User: Which surface of the Shinella phage tail assembly protein does this 87-residue minibinder cover?

Target: MQTLYAYQVSPGSDDTLFFALTVEECRAAAIAQRRELRIDTDSDEIGAMAMYECLLRVDLMSLLDILNFPEDGYRRLLVSKKMIGLVVD

Starting binder: MTPEERIQIVLNRINIAKGDVEDILTIKGADGKVATREEWIKFGDSKLNALYEPIESLIEDEEMKKKLVELAEKTIKEAVEEVIAAQ

A model of the two together, with the target as the first chain:
Amino acid sequence: MQTLYAYQVSPGSDDTLFFALTVEECRAAAIAQRRELRIDTDSDEIGAMAMYECLLRVDLMSLLDILNFPEDGYRRLLVSKKMIGLVVD
Amino acid sequence: MTPEERIQIVLNRINIAKGDVEDILTIKGADGKVATREEWIKFGDSKLNALYEPIESLIEDEEMKKKLVELAEKTIKEAVEEVIAAQ
Repeated sequence: MQTLYAYQVSPGSDDTLFFALTVEECRAAAIAQRRELRIDTDSDEIGAMAMYECLLRVDLMSLLDILNFPEDGYRRLLVSKKMIGLVVD
Repeated sequence: MTPEERIQIVLNRINIAKGDVEDILTIKGADGKVATREEWIKFGDSKLNALYEPIESLIEDEEMKKKLVELAEKTIKEAVEEVIAAQ
């Protein structure tokens, strides 16, 4: 079992998660992506991004699951996902 | 993978979907938006629909599939009702 942290760019409409090793790295990555989105859309109206603490199975069987079922990806590993905050700026 | 491990994977997926429904109220609140009852139900249906394929593909026992479908449907429906009531 391993703890990783993830942020979600468009909660409620897109299930994609981006993972980091620490809360601090996760928050920094989310903030950086918000900056890029503001530039790309020429807009300050970026909705809240969610941050999660994720518990994953990390072993050889889990690796086989990802290799054999790539469409599910991390979902095969995910034991739990707990929202720990929002990134708004 | 044992049948017990397969069931646990499905239970984890159901619990994660429940959490997604519960979290959306906090997320929408941060954006200053209020969703309609219909929007909450639609979001819950989207999360529930994503659970059927894992149940079908991971679970071999037909009686167990039926129990897990019933659990998923009950779990998501209750979570949606709770969110609607809290808004």

Reply: The binder's first helix lies along target residues L78 to M83, mostly a strand, and reaches target P11, G47 and A48. Its second helix meets the target loop carrying G12 and D15. All structures and binding outcomes here are predicted, not measured.

User: Would you expect T26I with K42E to loosen the binder's hold?

Reply: No, the predicted hold tightens. Binder position 26, in the first helix, rests against target M83 before and after, and isoleucine offers methionine a more hydrophobic partner. Binder I24 also gains contact with target P11 and G12. Position 42, in the second helix, has no lasting target contact either way, but the substitutions came together, so neither gets sole credit. Both carry forward into the working design, the best so far.

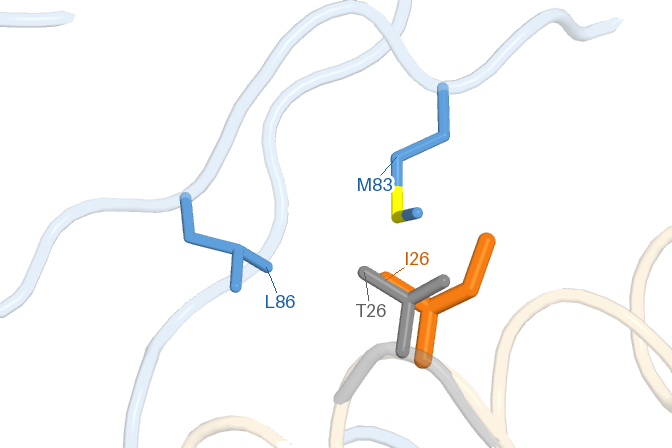
T26I is shown with the old side chain in gray, the new one in orange, and target M83 and L86 in blue. The close-ups each come from a single predicted structure, whose polar contacts are dashed; some don't hold up in repeat predictions, and the text doesn't count them.

User: I'm deciding whether to order the N12L and I16M variant. Does it bind better or worse than the working design?

Reply: Far worse, by prediction. In the first helix, binder N12 lies against target V79, and I16 nestles against target L78, S80 and K81. The variant has no reliable placement, so its contacts are unknown. Both replacements are hydrophobic, which suggests that greasiness alone does not satisfy this stretch.

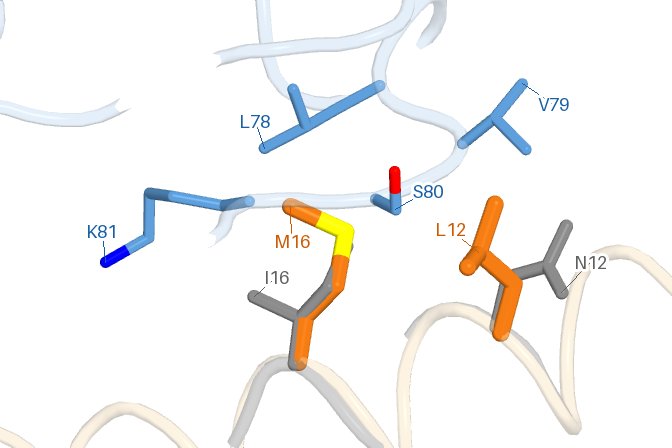
I16M and N12L are overlaid on the working design's pose beside target L78, V79, S80 and K81.

User: What would you expect from I16Y with A30V?

Reply: Expect much weaker binding, likely. Binder A30, farther along the first helix, only grazes target L86, while I16 fits against the target strand. Tyrosine may be too bulky there, but the variant's placement is too uncertain to confirm that.

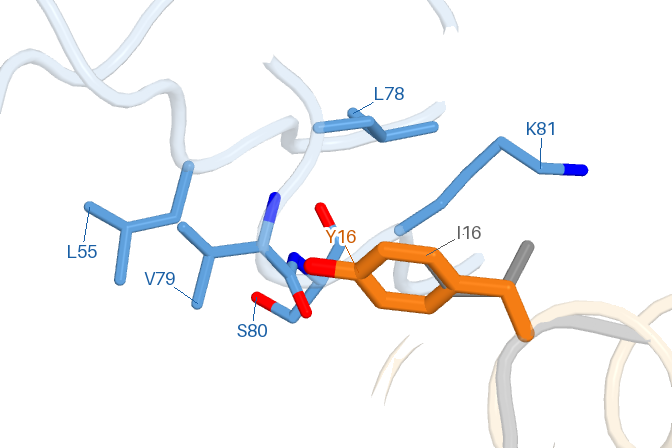
I16Y is overlaid on the working design's pose near target L55 and L78 to K81.

User: What happens to binding if we go with I16V and A30M?

Reply: Predicted binding gets weaker. Binder V16 still meets target L78, S80 and K81, M30 makes fuller contact with target L86, and binder E53 gains a salt bridge to target R76. These contacts do not explain the drop, though valine may fill its space less completely than isoleucine.

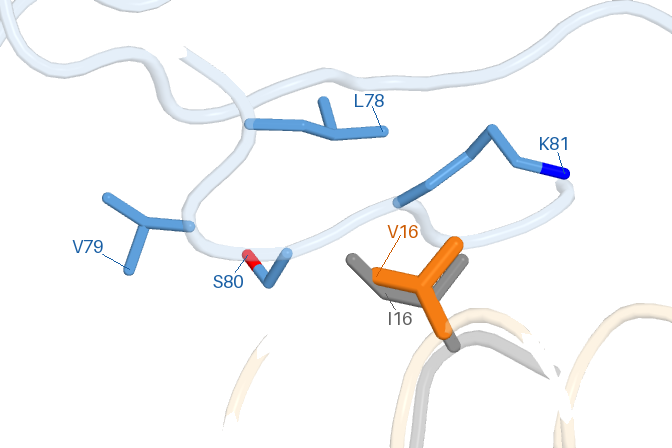
I16V appears beside target L78, V79, S80 and K81.

User: Would N12D with F43I disrupt binding?

Reply: No, predicted binding looks undisturbed. Binder D12, similar in shape to asparagine, stays against target V79. In the second helix, I43 gives up phenylalanine's contact with target G12. Binder I24 loses target P11 while I27 gains target A50, so the changes may offset one another. Neither substitution is kept.

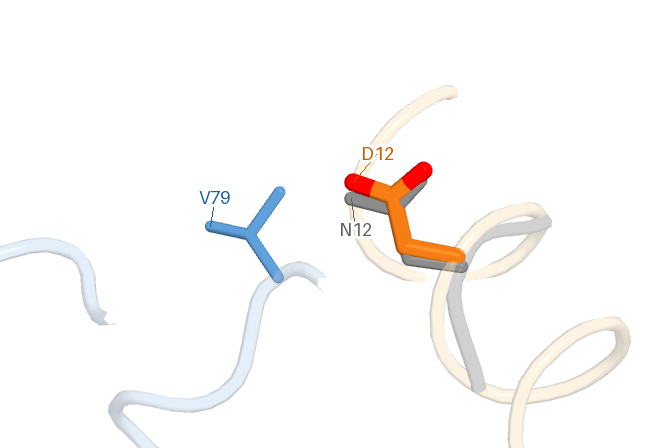
N12D is shown with target V79.

User: Would you expect D23Q with F43H to loosen the hold?

Reply: Yes, the modelled hold loosens greatly. Binder D23, in the first helix, lies against target M83, and F43 covers target G12. The variant finds no dependable binding position, leaving it unclear whether the lost charge, the more polar ring or their combination matters.

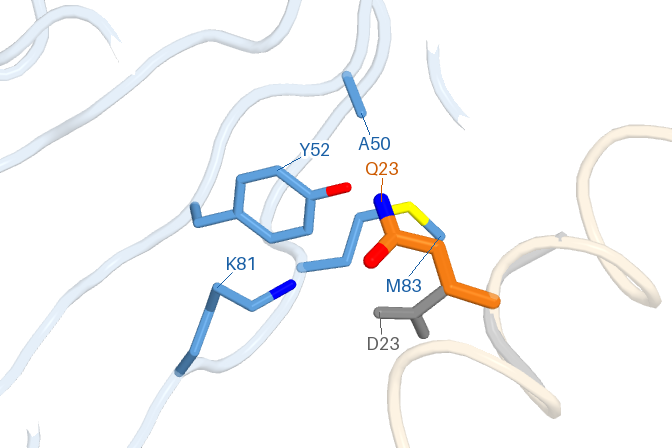
D23Q is overlaid on the working design's pose near target A50, Y52, K81 and M83.

User: I'm considering the I16Q and D20Y variant. Does it bind better or worse than the working design?

Reply: Worse; predicted binding drops sharply. Binder D20, in the first helix, forms a salt bridge with target K81 that tyrosine cannot make, and glutamine puts a polar group where I16 supplies hydrophobic packing. Either could hurt, but no trustworthy arrangement emerges to show how.

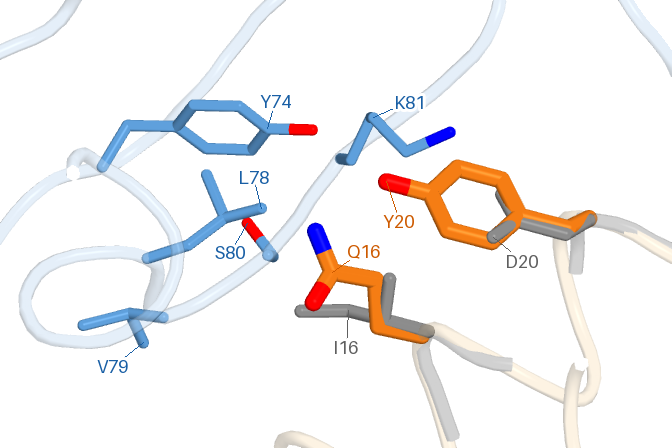
I16Q and D20Y are overlaid on the working design's pose beside target Y74 and L78 to K81.

User: What would you expect if R13E and D23P were applied?

Reply: Expect far weaker binding, with no clear placement. Binder R13, salt-bridged to target D72 at the start, only brushes target D72 and R75 in the working design. Glutamate might repel that aspartate, and proline could distort the first helix where D23 meets target M83.

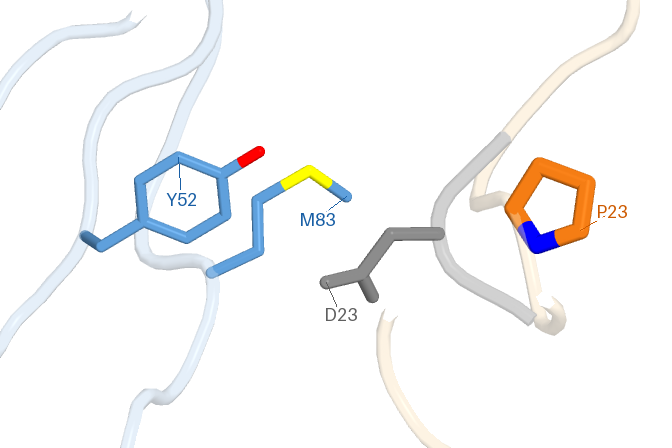
D23P is overlaid on the working design's pose near target Y52 and M83.

User: What happens if we go with R13D and A30W?

Reply: Computed binding gets much weaker. This again puts an acid near target D72, and it replaces the small alanine beside target L86 with a large ring system. Repulsion and crowding are plausible, though the variant cannot be positioned reliably enough to tell.

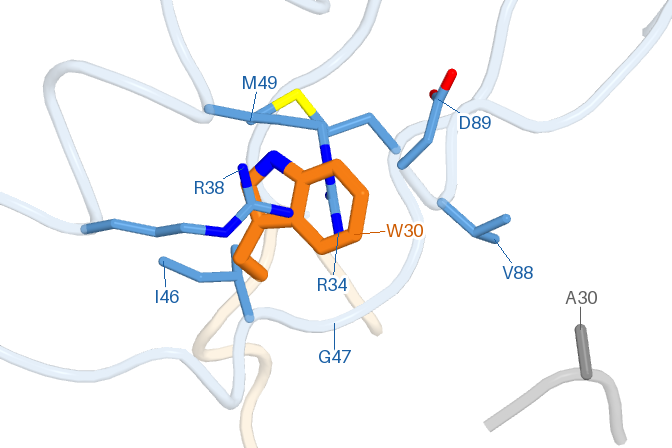
A30W is overlaid on the working design's pose among target R34, R38, I46, G47, M49, V88 and D89.

User: Would N12R with I24A disrupt binding?

Reply: Yes, severe disruption is predicted. Alanine removes most of the first-helix side chain that reaches target P11 and G12, while arginine adds length and charge beside target V79. No convincing complex emerges, and either substitution could be responsible.

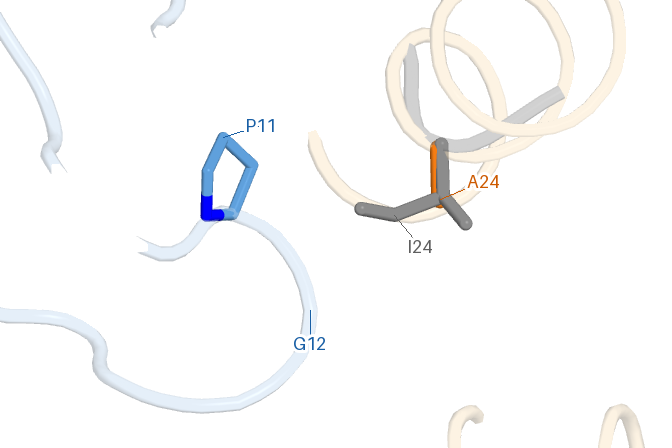
I24A is overlaid on the working design's pose beside target P11 and G12.

User: Would you expect D20W with A30I to loosen the hold?

Reply: Yes, it is predicted to loosen a great deal. Binder W20 spreads across target Q8, D15, L17, Y52, Y74 and K81, and I30 settles against target L86. However, the salt bridge to target K81 is gone, binder I16 loses that lysine too, and binder I24 leaves target P11. The added surface apparently cannot make up for what is lost.

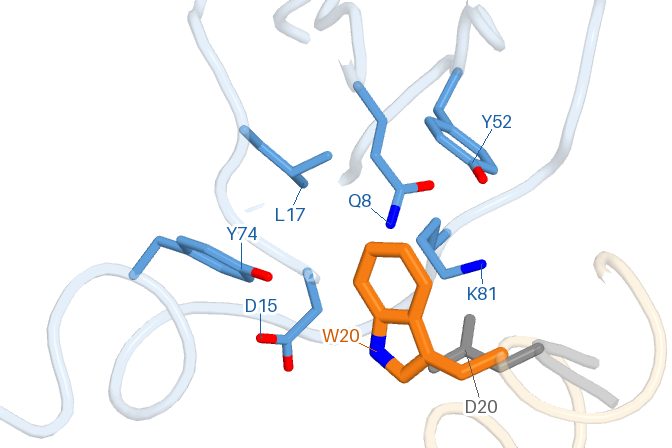
D20W is shown among target Q8, D15, L17, Y52, Y74 and K81.

User: I might order the R13Q and K28D variant. Is it better or worse than the working design?

Reply: Neither; predicted binding is about the same. Binder Q13 leans on and hydrogen-bonds to target R75, which arginine only brushed. Binder position 28 makes no lasting contact either way. A new hydrogen bond may gain little when it replaces bonds to water. The working design stays.

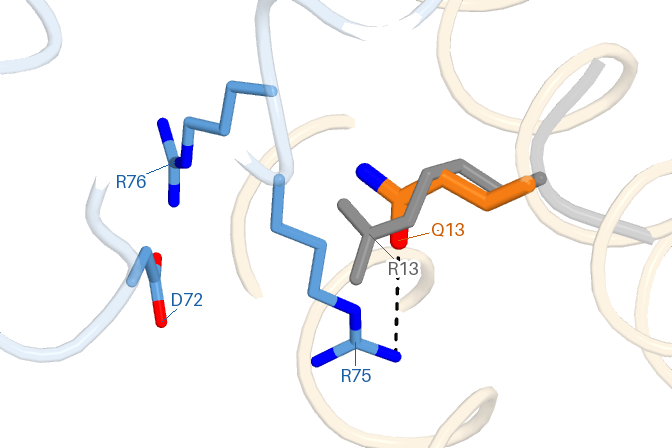
R13Q appears with target D72, R75 and R76.

User: What would you expect from I16F with D45E?

Reply: Expect much weaker binding. Binder F16 meets target L78, V79 and S80 but loses K81, and the binder shifts, taking N12 off target V79. Position 45, in the second helix, stays off the interface. The likeliest reading is that the ring does not fit in isoleucine's place.

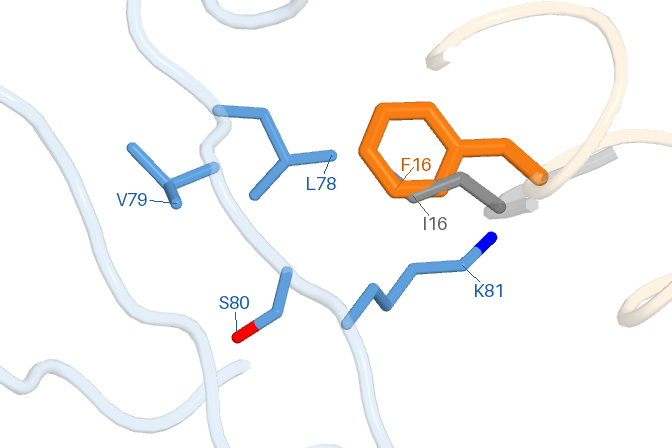
I16F is shown beside target L78, V79, S80 and K81.

User: What happens with I16T and D31S?

Reply: Modelled binding gets weaker. The smaller, more polar T16 only skims target L78 and K81. Binder D31 rests on target G47 and hydrogen-bonds to the backbone of target A48, whereas S31 hardly reaches that alanine. Both sites on the first helix lose contact, so both may contribute.

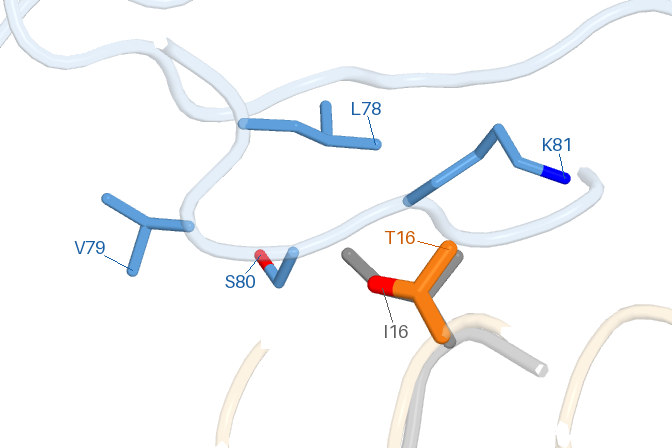
I16T appears with target L78, V79, S80 and K81.

User: Would R13M with I24M disrupt binding?

Reply: No, it is predicted to enhance binding. Binder M13 lies along target R75 and R76, plausibly using their hydrocarbon stems without bringing another positive charge close. Binder M24 keeps contact with target P11 and G12. In the second helix, the backbone of binder A50 gains a hydrogen bond to target R75, and binder S57 gains one to target R76. The substitutions' effects cannot be separated, and both join the working design.

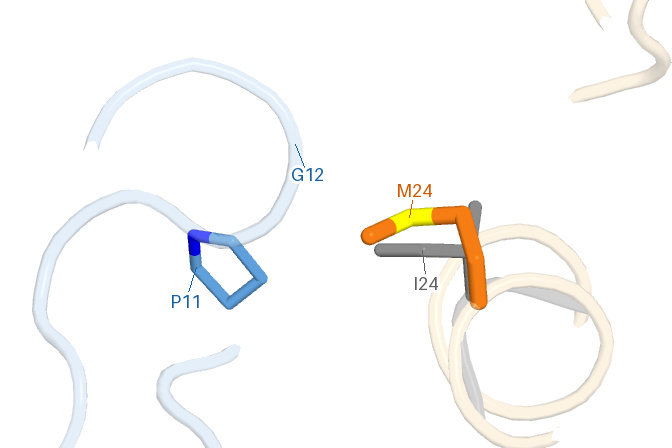
I24M is shown with target P11 and G12.

User: Would you expect D23Q with E53P to loosen the hold?

Reply: Yes, the predicted hold is looser than the new working design's. Binder Q23 stays against target M83. P53 removes an acid near target D72, which might help, but makes no lasting contact and could strain the second helix. D23Q also appeared in an earlier losing variant, so proline may not be solely responsible.

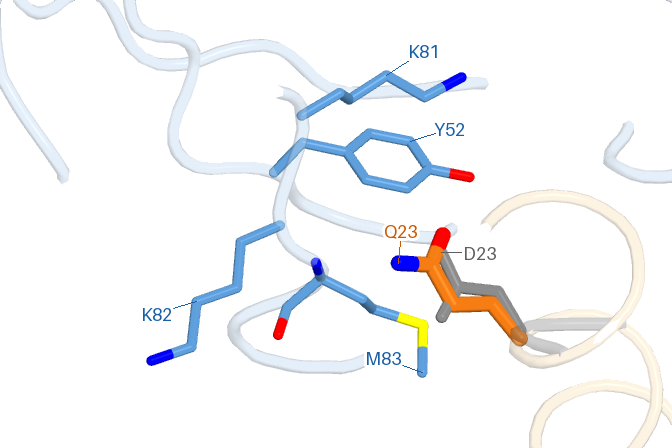
D23Q appears near target Y52, K81, K82 and M83.

User: I'm weighing the I27V and A50D variant. Does it bind better or worse?

Reply: Neither, it is computed to be about the same. Binder V27 keeps target P11 but loses M83. Binder D50 retains the backbone hydrogen bond to target R75 while bringing a negative charge near target D15, and binder M13 slips off target R75. These apparent costs seem tolerated, but neither substitution is kept.

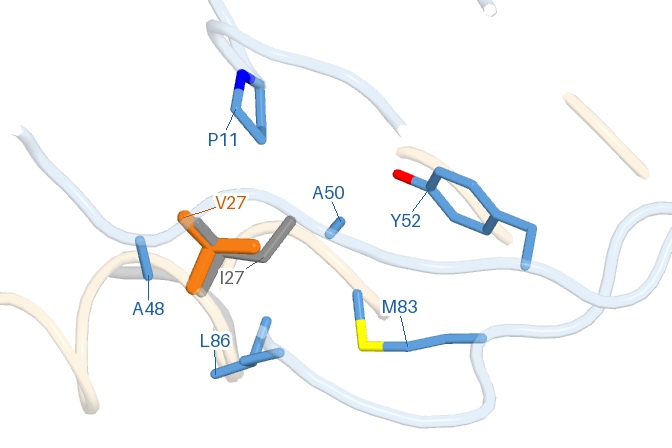
I27V is shown among target P11, A48, A50, Y52, M83 and L86.

User: What would you expect if M1F and L58Y were applied?

Reply: Expect weaker binding, likely. At the binder's N-terminus, M1 grazes target M61 and D65, while F1 sits against M61. In the second helix, Y58 keeps leucine's contact with target R76 and adds packing and a hydrogen bond with target D65. Binder M13 loses target R75, but it does so in the previous variant too, so the contacts do not explain the decline.

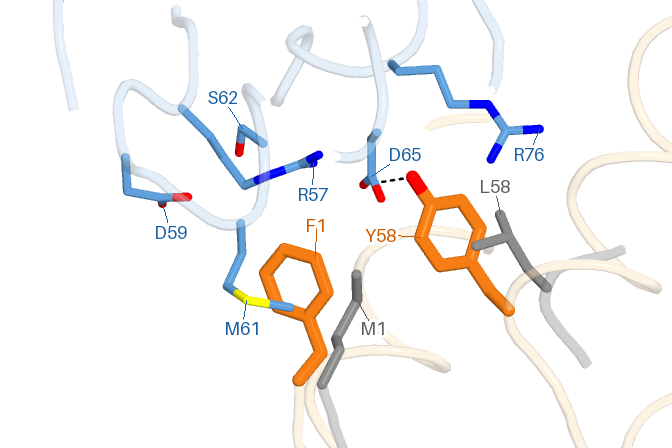
L58Y and M1F appear with target R57, D59, M61, S62, D65 and R76.

User: Which design comes out best overall?

Reply: The one carrying R13M, I24M, T26I and K42E. It is predicted to bind far better than the start, with a confidently modelled interface.

Final binder: MTPEERIQIVLNMINIAKGDVEDMLIIKGADGKVATREEWIEFGDSKLNALYEPIESLIEDEEMKKKLVELAEKTIKEAVEEVIAAQ

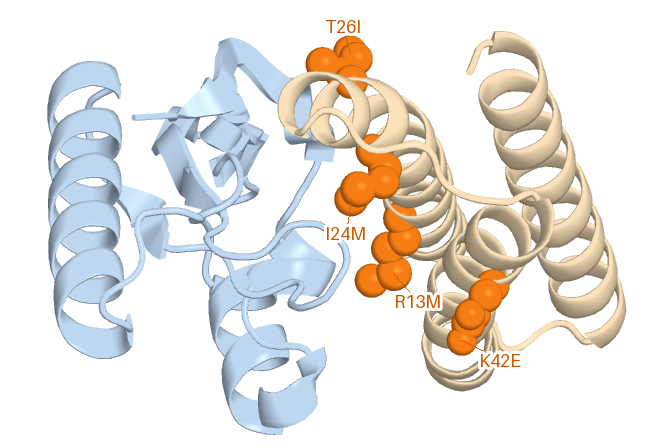
The final complex shows the target in pale blue, the binder in pale orange, and side chains that differ from the start as orange spheres.

User: What does this target want from a binder?

Reply: The predictions favor a closely fitted first helix. That means isoleucine at binder position 16 against target L78, S80 and K81, aspartate at 20 for the salt bridge to target K81, and aspartate at 31 to reach the backbone of target A48. Hydrophobic binder residues M24, I26 and I27 cover target P11, G12 and M83, with D23 alongside, though valine appears tolerated at 27. A compact polar residue suits binder position 12. Target R75 and R76 appear to favor an uncharged, flexible residue such as methionine at binder position 13, supported by second-helix hydrogen bonds from A50 and S57, while binder K47 pairs with target D15.

The predictions argue against replacing binder I16, D20 or D23, putting acids at 13, shrinking 24 to alanine, or placing proline in either contacting helix. Each warning is an inference from paired substitutions. Larger side chains that touch more of the target do not reliably improve predicted binding, so shape and charge are the better guides.